Side-chain recognition between a minibinder and an AIG2-like protein

The target was a gamma-glutamylcyclotransferase AIG2-like domain-containing protein from Verrucomicrobiota.

Target sequence: MNISDLSVFVYGTLKPGGRYWPKFCEGKVDEPIPARVKGQLYDMHLGFPGFRLDDEGWTYGHLLTFKTEEDFLRLDYLEGYDPDRPYSKNEYIRKRAQVYSTQGKPLGEVWIYEITDHMMEDCQATRIPSGNWKV

Starting sequence of the 64-residue binder: LDEIEEKYKNDSKKFYYALRRELRHLLNEYFADLGLDEVKKQNVEDFSNEKLIEEYKKYAELLQ

The predicted pose of the binder on its target:
Amino acid sequence: MNISDLSVFVYGTLKPGGRYWPKFCEGKVDEPIPARVKGQLYDMHLGFPGFRLDDEGWTYGHLLTFKTEEDFLRLDYLEGYDPDRPYSKNEYIRKRAQVYSTQGKPLGEVWIYEITDHMMEDCQATRIPSGNWKV
Amino acid sequence: LDEIEEKYKNDSKKFYYALRRELRHLLNEYFADLGLDEVKKQNVEDFSNEKLIEEYKKYAELLQ
Repeated sequence: MNISDLSVFVYGTLKPGGRYWPKFCEGKVDEPIPARVKGQLYDMHLGFPGFRLDDEGWTYGHLLTFKTEEDFLRLDYLEGYDPDRPYSKNEYIRKRAQVYSTQGKPLGEVWIYEITDHMMEDCQATRIPSGNWKV
Repeated sequence: LDEIEEKYKNDSKKFYYALRRELRHLLNEYFADLGLDEVKKQNVEDFSNEKLIEEYKKYAELLQ
């Protein structure tokens, strides 16, 4: 099994303590690893955050590795992402990103959900400078 | 139910984004035992606003 293919960095409602952790992640992943990714965190004003890849700034969260592909792919449904749909019909887009330990040590490339441009605009997203979503 | 409506009553775009996300959560829970393919058949992004409200009320009640 290739851990990097089922590994995702989560920064919002899917983190331990987050609203969707119990139904989507708990019991379905290896031990969560505190981590960070380069990019900007935003409040979508909908009870969940958005993330944008960027060369500056840090977003903090957890690296999760799912035990099964089916449980991993259920995240796509929750996040409103389908690779076969036009960008304008998706809410998040699943991308690859380098994840780091909280001390900055590279841990490998994993999946991450990036918020779409139209959701940022439609929701008047505002930056969270700390890069931490409170769960 | 009415909590989403009250919270986003002055911003219809946010209201429907919130409602779609909640419905995806309810559908994932309701169809959990049938597998991912059955959940994905519920293509929430294609629902009209009226259907979205209707389906949300239906599955919120079924899961009570």

All structures and changes in binding were predicted computationally, and none was confirmed by measurement.

The first trial, N28M in the binder's first helix, left the predicted hold on the target about as it was in the starting design. Asparagine had packed against target F24 and hydrogen-bonded to target R74. Methionine gave up the bond and lay against target F24, R74 and Y77, while binder R20 lost a salt bridge to target E91. Broader packing may have offset the polar losses. The starting design remained the reference, the best design so far.

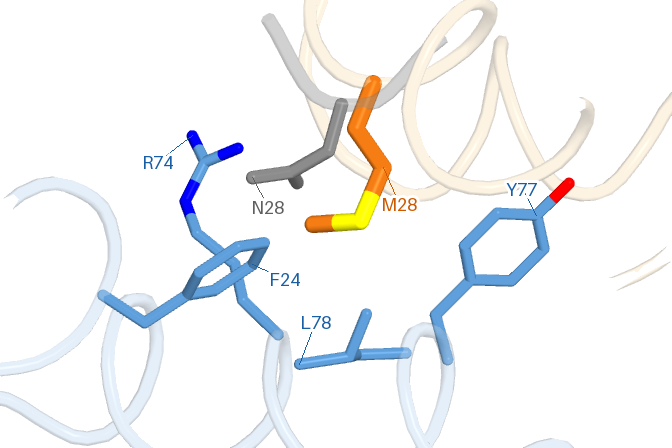
Mutation N28M beside target F24, R74, Y77 and L78, with the old side chain in gray, the new one in orange and target residues in blue. The close-ups each come from a single predicted structure, whose polar contacts are dashed; the text goes by what most predictions agree on, which may be fewer bonds.

For R21K, in the same helix, the predicted outcome was a gain of affinity. Like arginine, lysine rested against target Y20, F48 and L78 and formed a salt bridge with target E79. A hydrogen bond to target T13 disappeared, and binder H25 gained contact with target K23. The slimmer cation may have fitted better among these hydrophobic residues, although the contacts did not establish why it won. This variant became the reference.

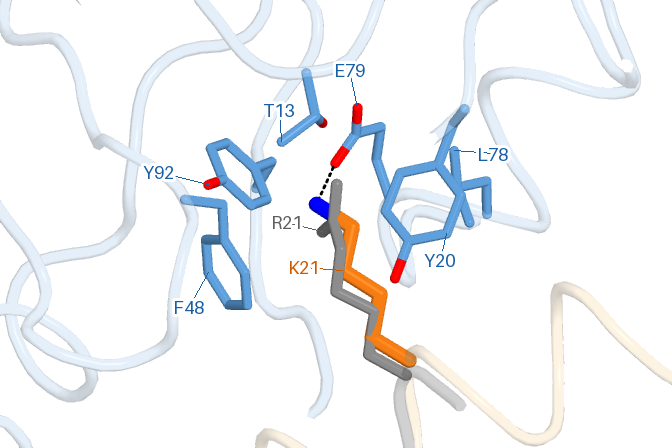
Mutation R21K among target T13, Y20, F48, L78 and E79.

With Y17H in the first helix, the modelled binder fell far short of the reference. Tyrosine had spread across target L46, E91, M119, D122 and C123 and hydrogen-bonded to D122. Histidine preserved the bond but packed only against M119, suggesting that the hydrogen bond alone could not substitute for the larger ring.

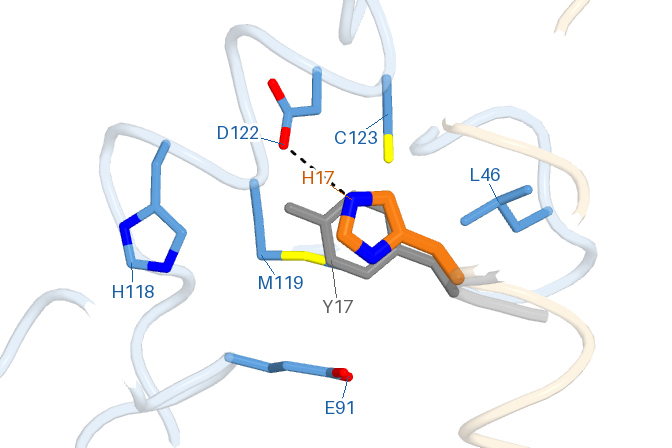
Mutation Y17H with target L46, E91, M119, D122 and C123.

K21I left the predicted hold far looser than that of the reference. Isoleucine still touched target F48, but lost Y20, L78 and the salt bridge to E79. Despite its hydrophobic lining, this site apparently called for a long, flexible chain with a positive tip, which lysine and arginine both supplied.

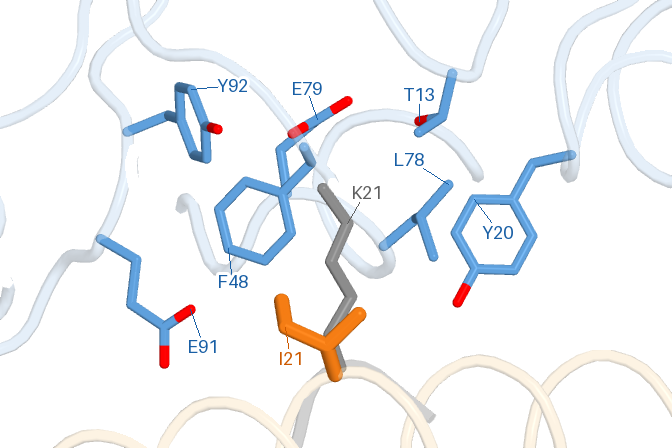
Mutation K21I among target Y20, F48, L78 and E79.

For Y17K with R24D, both in the first helix, the prediction was a large loss of affinity. The variant could not be placed reliably on the target, so its contacts were unknown. It lacked the tyrosine ring and the arginine that had lain against target Y77 and L78 and paired with target E91. An aspartate might have repelled that glutamate, but the two effects could not be separated.

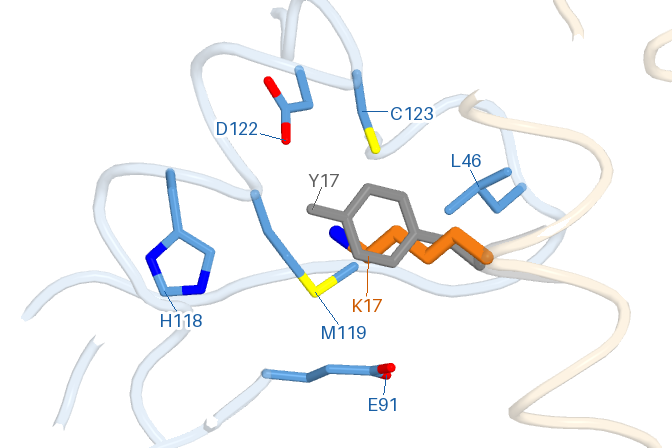
Mutation Y17K, with the variant laid onto the earlier design's pose, near target L46, E91, M119 and D122.

With V39F in the second helix, the binder was predicted to underperform the reference. Valine had touched target Y77, and phenylalanine reached target R74 as well. However, R74 lost its contact with binder L36, and its hydrogen bond to the binder backbone moved from A32 to L34. The added bulk seemed to disturb its neighbors more than it helped.

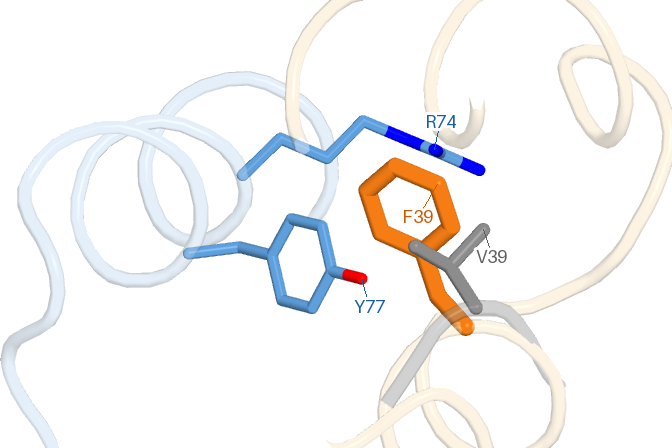
Mutation V39F beside target R74 and Y77.

Together, K13H and R24K in the first helix and L36M in the second loosened the computed hold greatly. Histidine lost the salt bridge to target D122. Lysine at position 24 stayed against target Y77 and L78 and bonded to the Y77 backbone, but no longer paired with target E91. Methionine traded packing against target E70 and L73 for Y77. The missing charge pairs were a plausible cause, though no single mutation could be blamed.

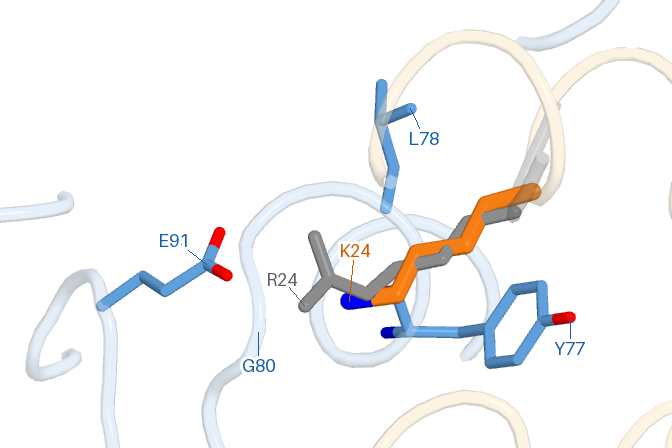
Mutation R24K with target Y77, L78, G80 and E91.

The next trial placed R24F, H25F and N28Y in the first helix, and the predicted result was a steep drop in affinity. F25 kept histidine's partners, and Y28 added a hydrogen bond to target K28. Binder F24 met target F24, Y77 and L78 but could not form the salt bridge to E91. Binder backbone bonds to target E70 and R74 also vanished. Extra aromatic surface apparently did not repay these polar losses.

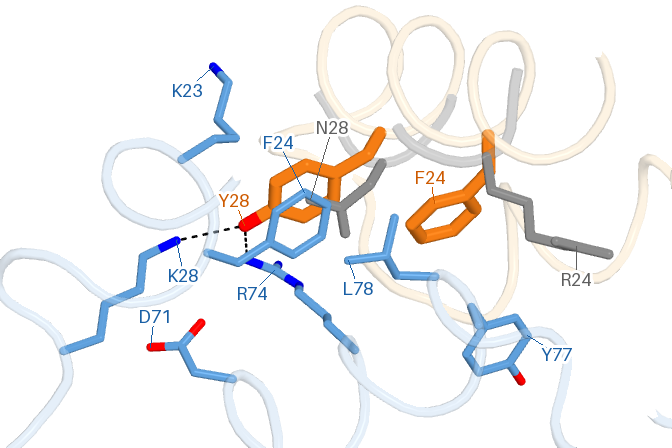
Mutations R24F and N28Y among target K23, F24, K28, R74, Y77 and L78.

Carrying E29W in the first helix and Q42V and N43Q in a loop, the binder was expected to bind far less well than the reference. Tryptophan replaced a salt bridge to target K23 with simple packing. V42 retained the backbone hydrogen bond to target Y77, and Q43 gained a bond to target R85, while binder A32 lost its bond to target R74. Removing the acid opposite K23 may have mattered, but it was not tested alone.

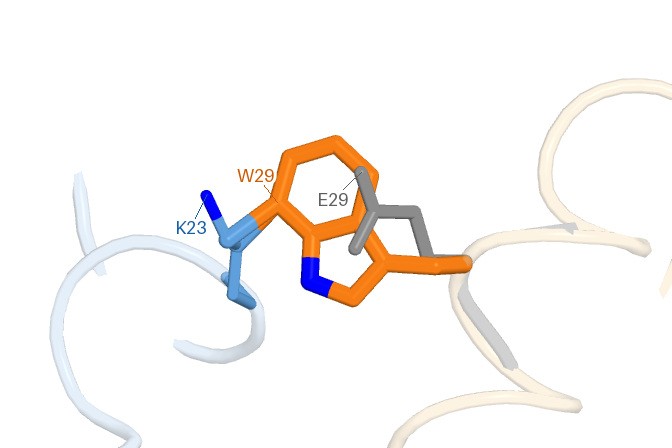
Mutation E29W beside target K23.

L27I in the first helix and N43K in the loop together tightened the predicted hold. Leucine had only grazed target Y77, whereas isoleucine settled against it. Lysine, like the asparagine before it, scarcely reached target R85. Nearby, binder D46 gained a salt bridge to R85, although binder E45 came close to the like-charged target D82. Better packing on Y77 was a possible explanation, but the credit belonged to the pair, and both entered the reference.

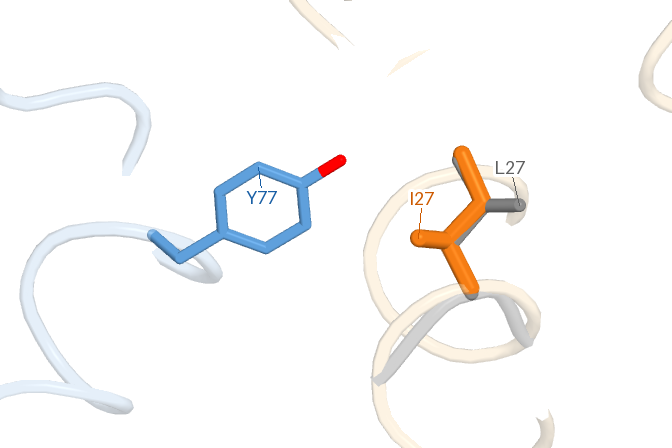
Mutation L27I beside target Y77.

For A18G in the first helix, L34K in the following loop and L36I in the second helix, the predicted outcome was higher affinity. Glycine made only marginal contact with target L46 and F48, and isoleucine preserved leucine's contacts with target E70, L73 and R74. Position 34, previously without a steady partner, formed a backbone hydrogen bond to target R74, as did binder F31. Binder R20 paired with target E91, while binder Y8 and Y17 lost contact with target L46. Firmer backbone bonding around R74 may have outweighed that loss. All three mutations were carried forward, their separate shares unresolved.

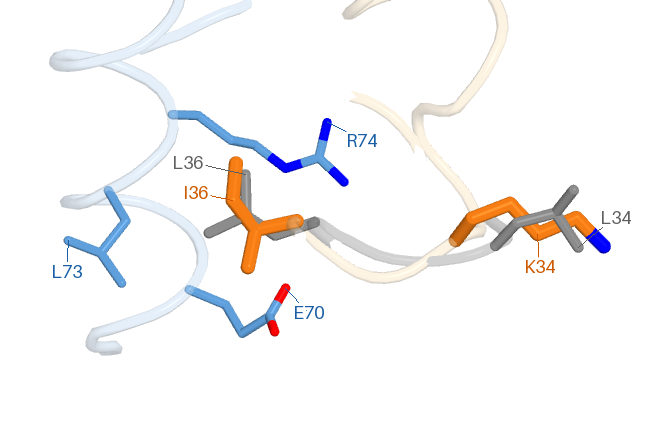
Mutations L36I and L34K with target E70, L73 and R74.

With Y17F, G18N and R20K in the first helix, the modelled binder trailed the new reference by a wide margin. Phenylalanine kept most of tyrosine's packing but, lacking the hydroxyl, lost the hydrogen bond to target D122. Asparagine bonded to the backbone of target L46, and lysine failed to maintain the salt bridge to target E91. Two seemingly conservative replacements had each removed a polar contact, and either loss might have contributed.

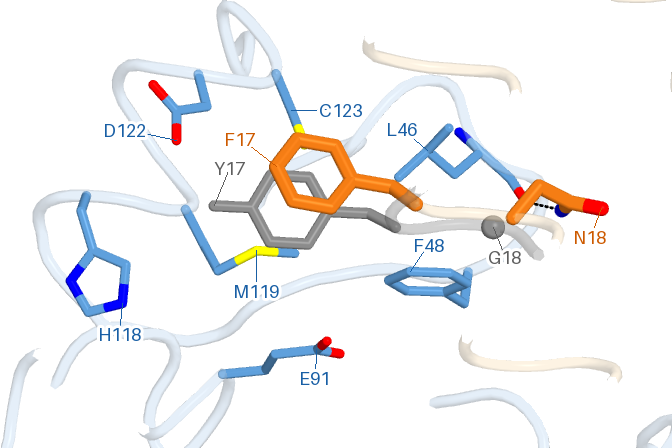
Mutations Y17F and G18N among target L46, F48, E91, M119 and D122.

N10S with R24L, both in the first helix, left the computed hold much weaker. Position 10 hardly engaged the target in either form. Leucine still lay against target Y77 and L78, but lacked arginine's bond to the Y77 backbone and its salt bridge to target E91. Binder I27 also slipped off Y77. As in the other replacements of R24, the arginine head group was implicated without being isolated.

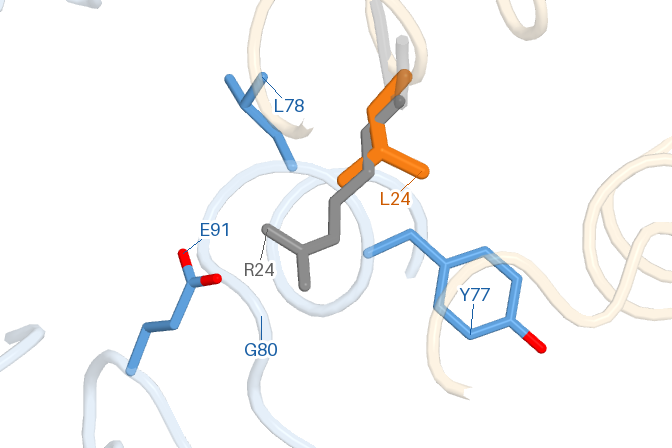
Mutation R24L with target Y77, L78, G80 and E91.

For R20S with N28Q, again in the first helix, a large loss of affinity was predicted. No dependable bound arrangement emerged. In the reference, R20 had paired with target E91, and N28 had touched target F24 and bonded to target R74 through both backbone and side chain. Since position 28 had earlier tolerated methionine, the lost arginine was the likelier cause, though that comparison came from a different background.

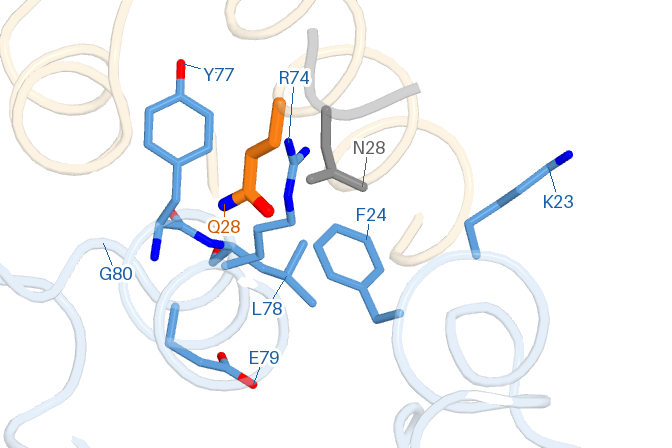
Mutation N28Q, with the variant laid onto the earlier design's pose, near target F24, R74, Y77 and L78.

With A32G alone, in the loop after the first helix, the binder was predicted to fall far below the reference. Alanine had only brushed target R74, and the variant's position was uncertain, so contacts did not explain the result. Glycine may have made the backbone too flexible between binder F31 and K34, both of which had bonded to R74.

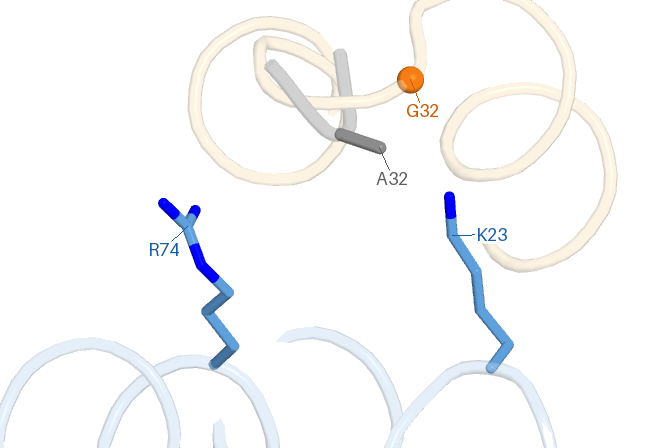
Mutation A32G near target K23 and R74.

K13I with Y17A, in the first helix, left the predicted hold looser. Isoleucine touched target D122 without a salt bridge, and alanine retained only target M119 among tyrosine's partners. The penalty was nevertheless milder than that of Y17H against an earlier reference, so lost ring surface alone did not account for the size of the effect.

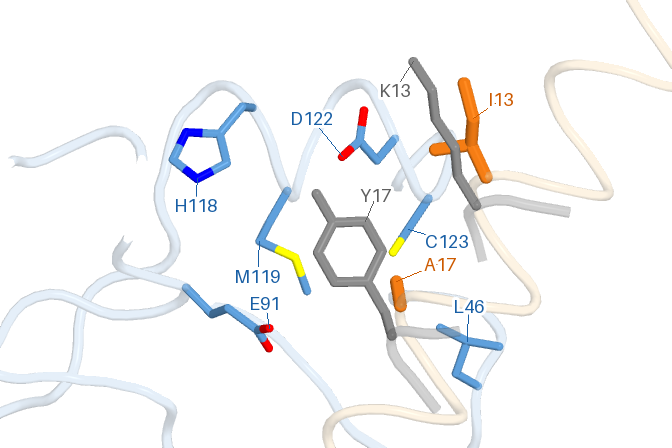
Mutations Y17A and K13I with target L46, E91, M119, D122 and C123.

The best design overall came from the eleventh trial. It carried A18G, R21K, L27I, L34K, L36I and N43K, and was predicted to bind far better than the starting design, with a confidently modelled interface.

Final sequence: LDEIEEKYKNDSKKFYYGLRKELRHLINEYFADKGIDEVKKQKVEDFSNEKLIEEYKKYAELLQ

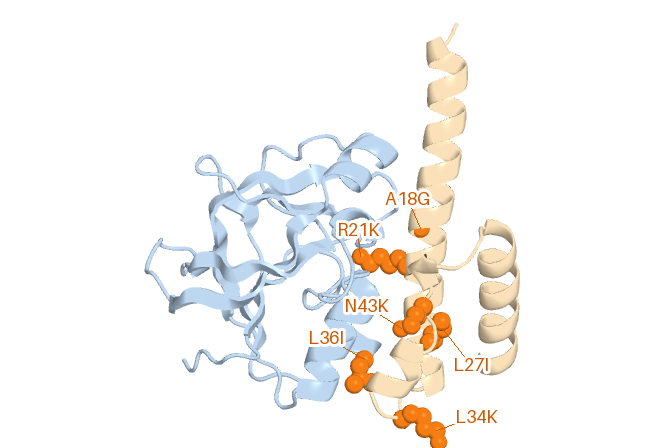
The whole final complex, with the target in pale blue, the binder in pale orange and side chains that differ from the start as orange spheres.

The predictions favored a first helix that combined packing with complementary charge. Binder position 21 did best with lysine, reaching past target Y20, F48 and L78 to E79. Tyrosine was preferred at position 17, against target M119, D122 and C123. Arginines at 20 and 24 paired with target E91, lysine at 13 with target D122, and glutamate at 29 with target K23, although the evidence for these came from combined mutations. Farther along, the favored design set compact branched residues at 27 and 39 against target Y77 and at 36 against target L73, and offered backbone hydrogen bonds to target R74.

The changes to avoid, on these predictions, were shortening or neutralizing the charged side chains that reached target E79 and E91, replacing the tyrosine at 17, adding aromatic bulk at 39, and putting glycine at 32, where even a residue making little contact appeared to matter.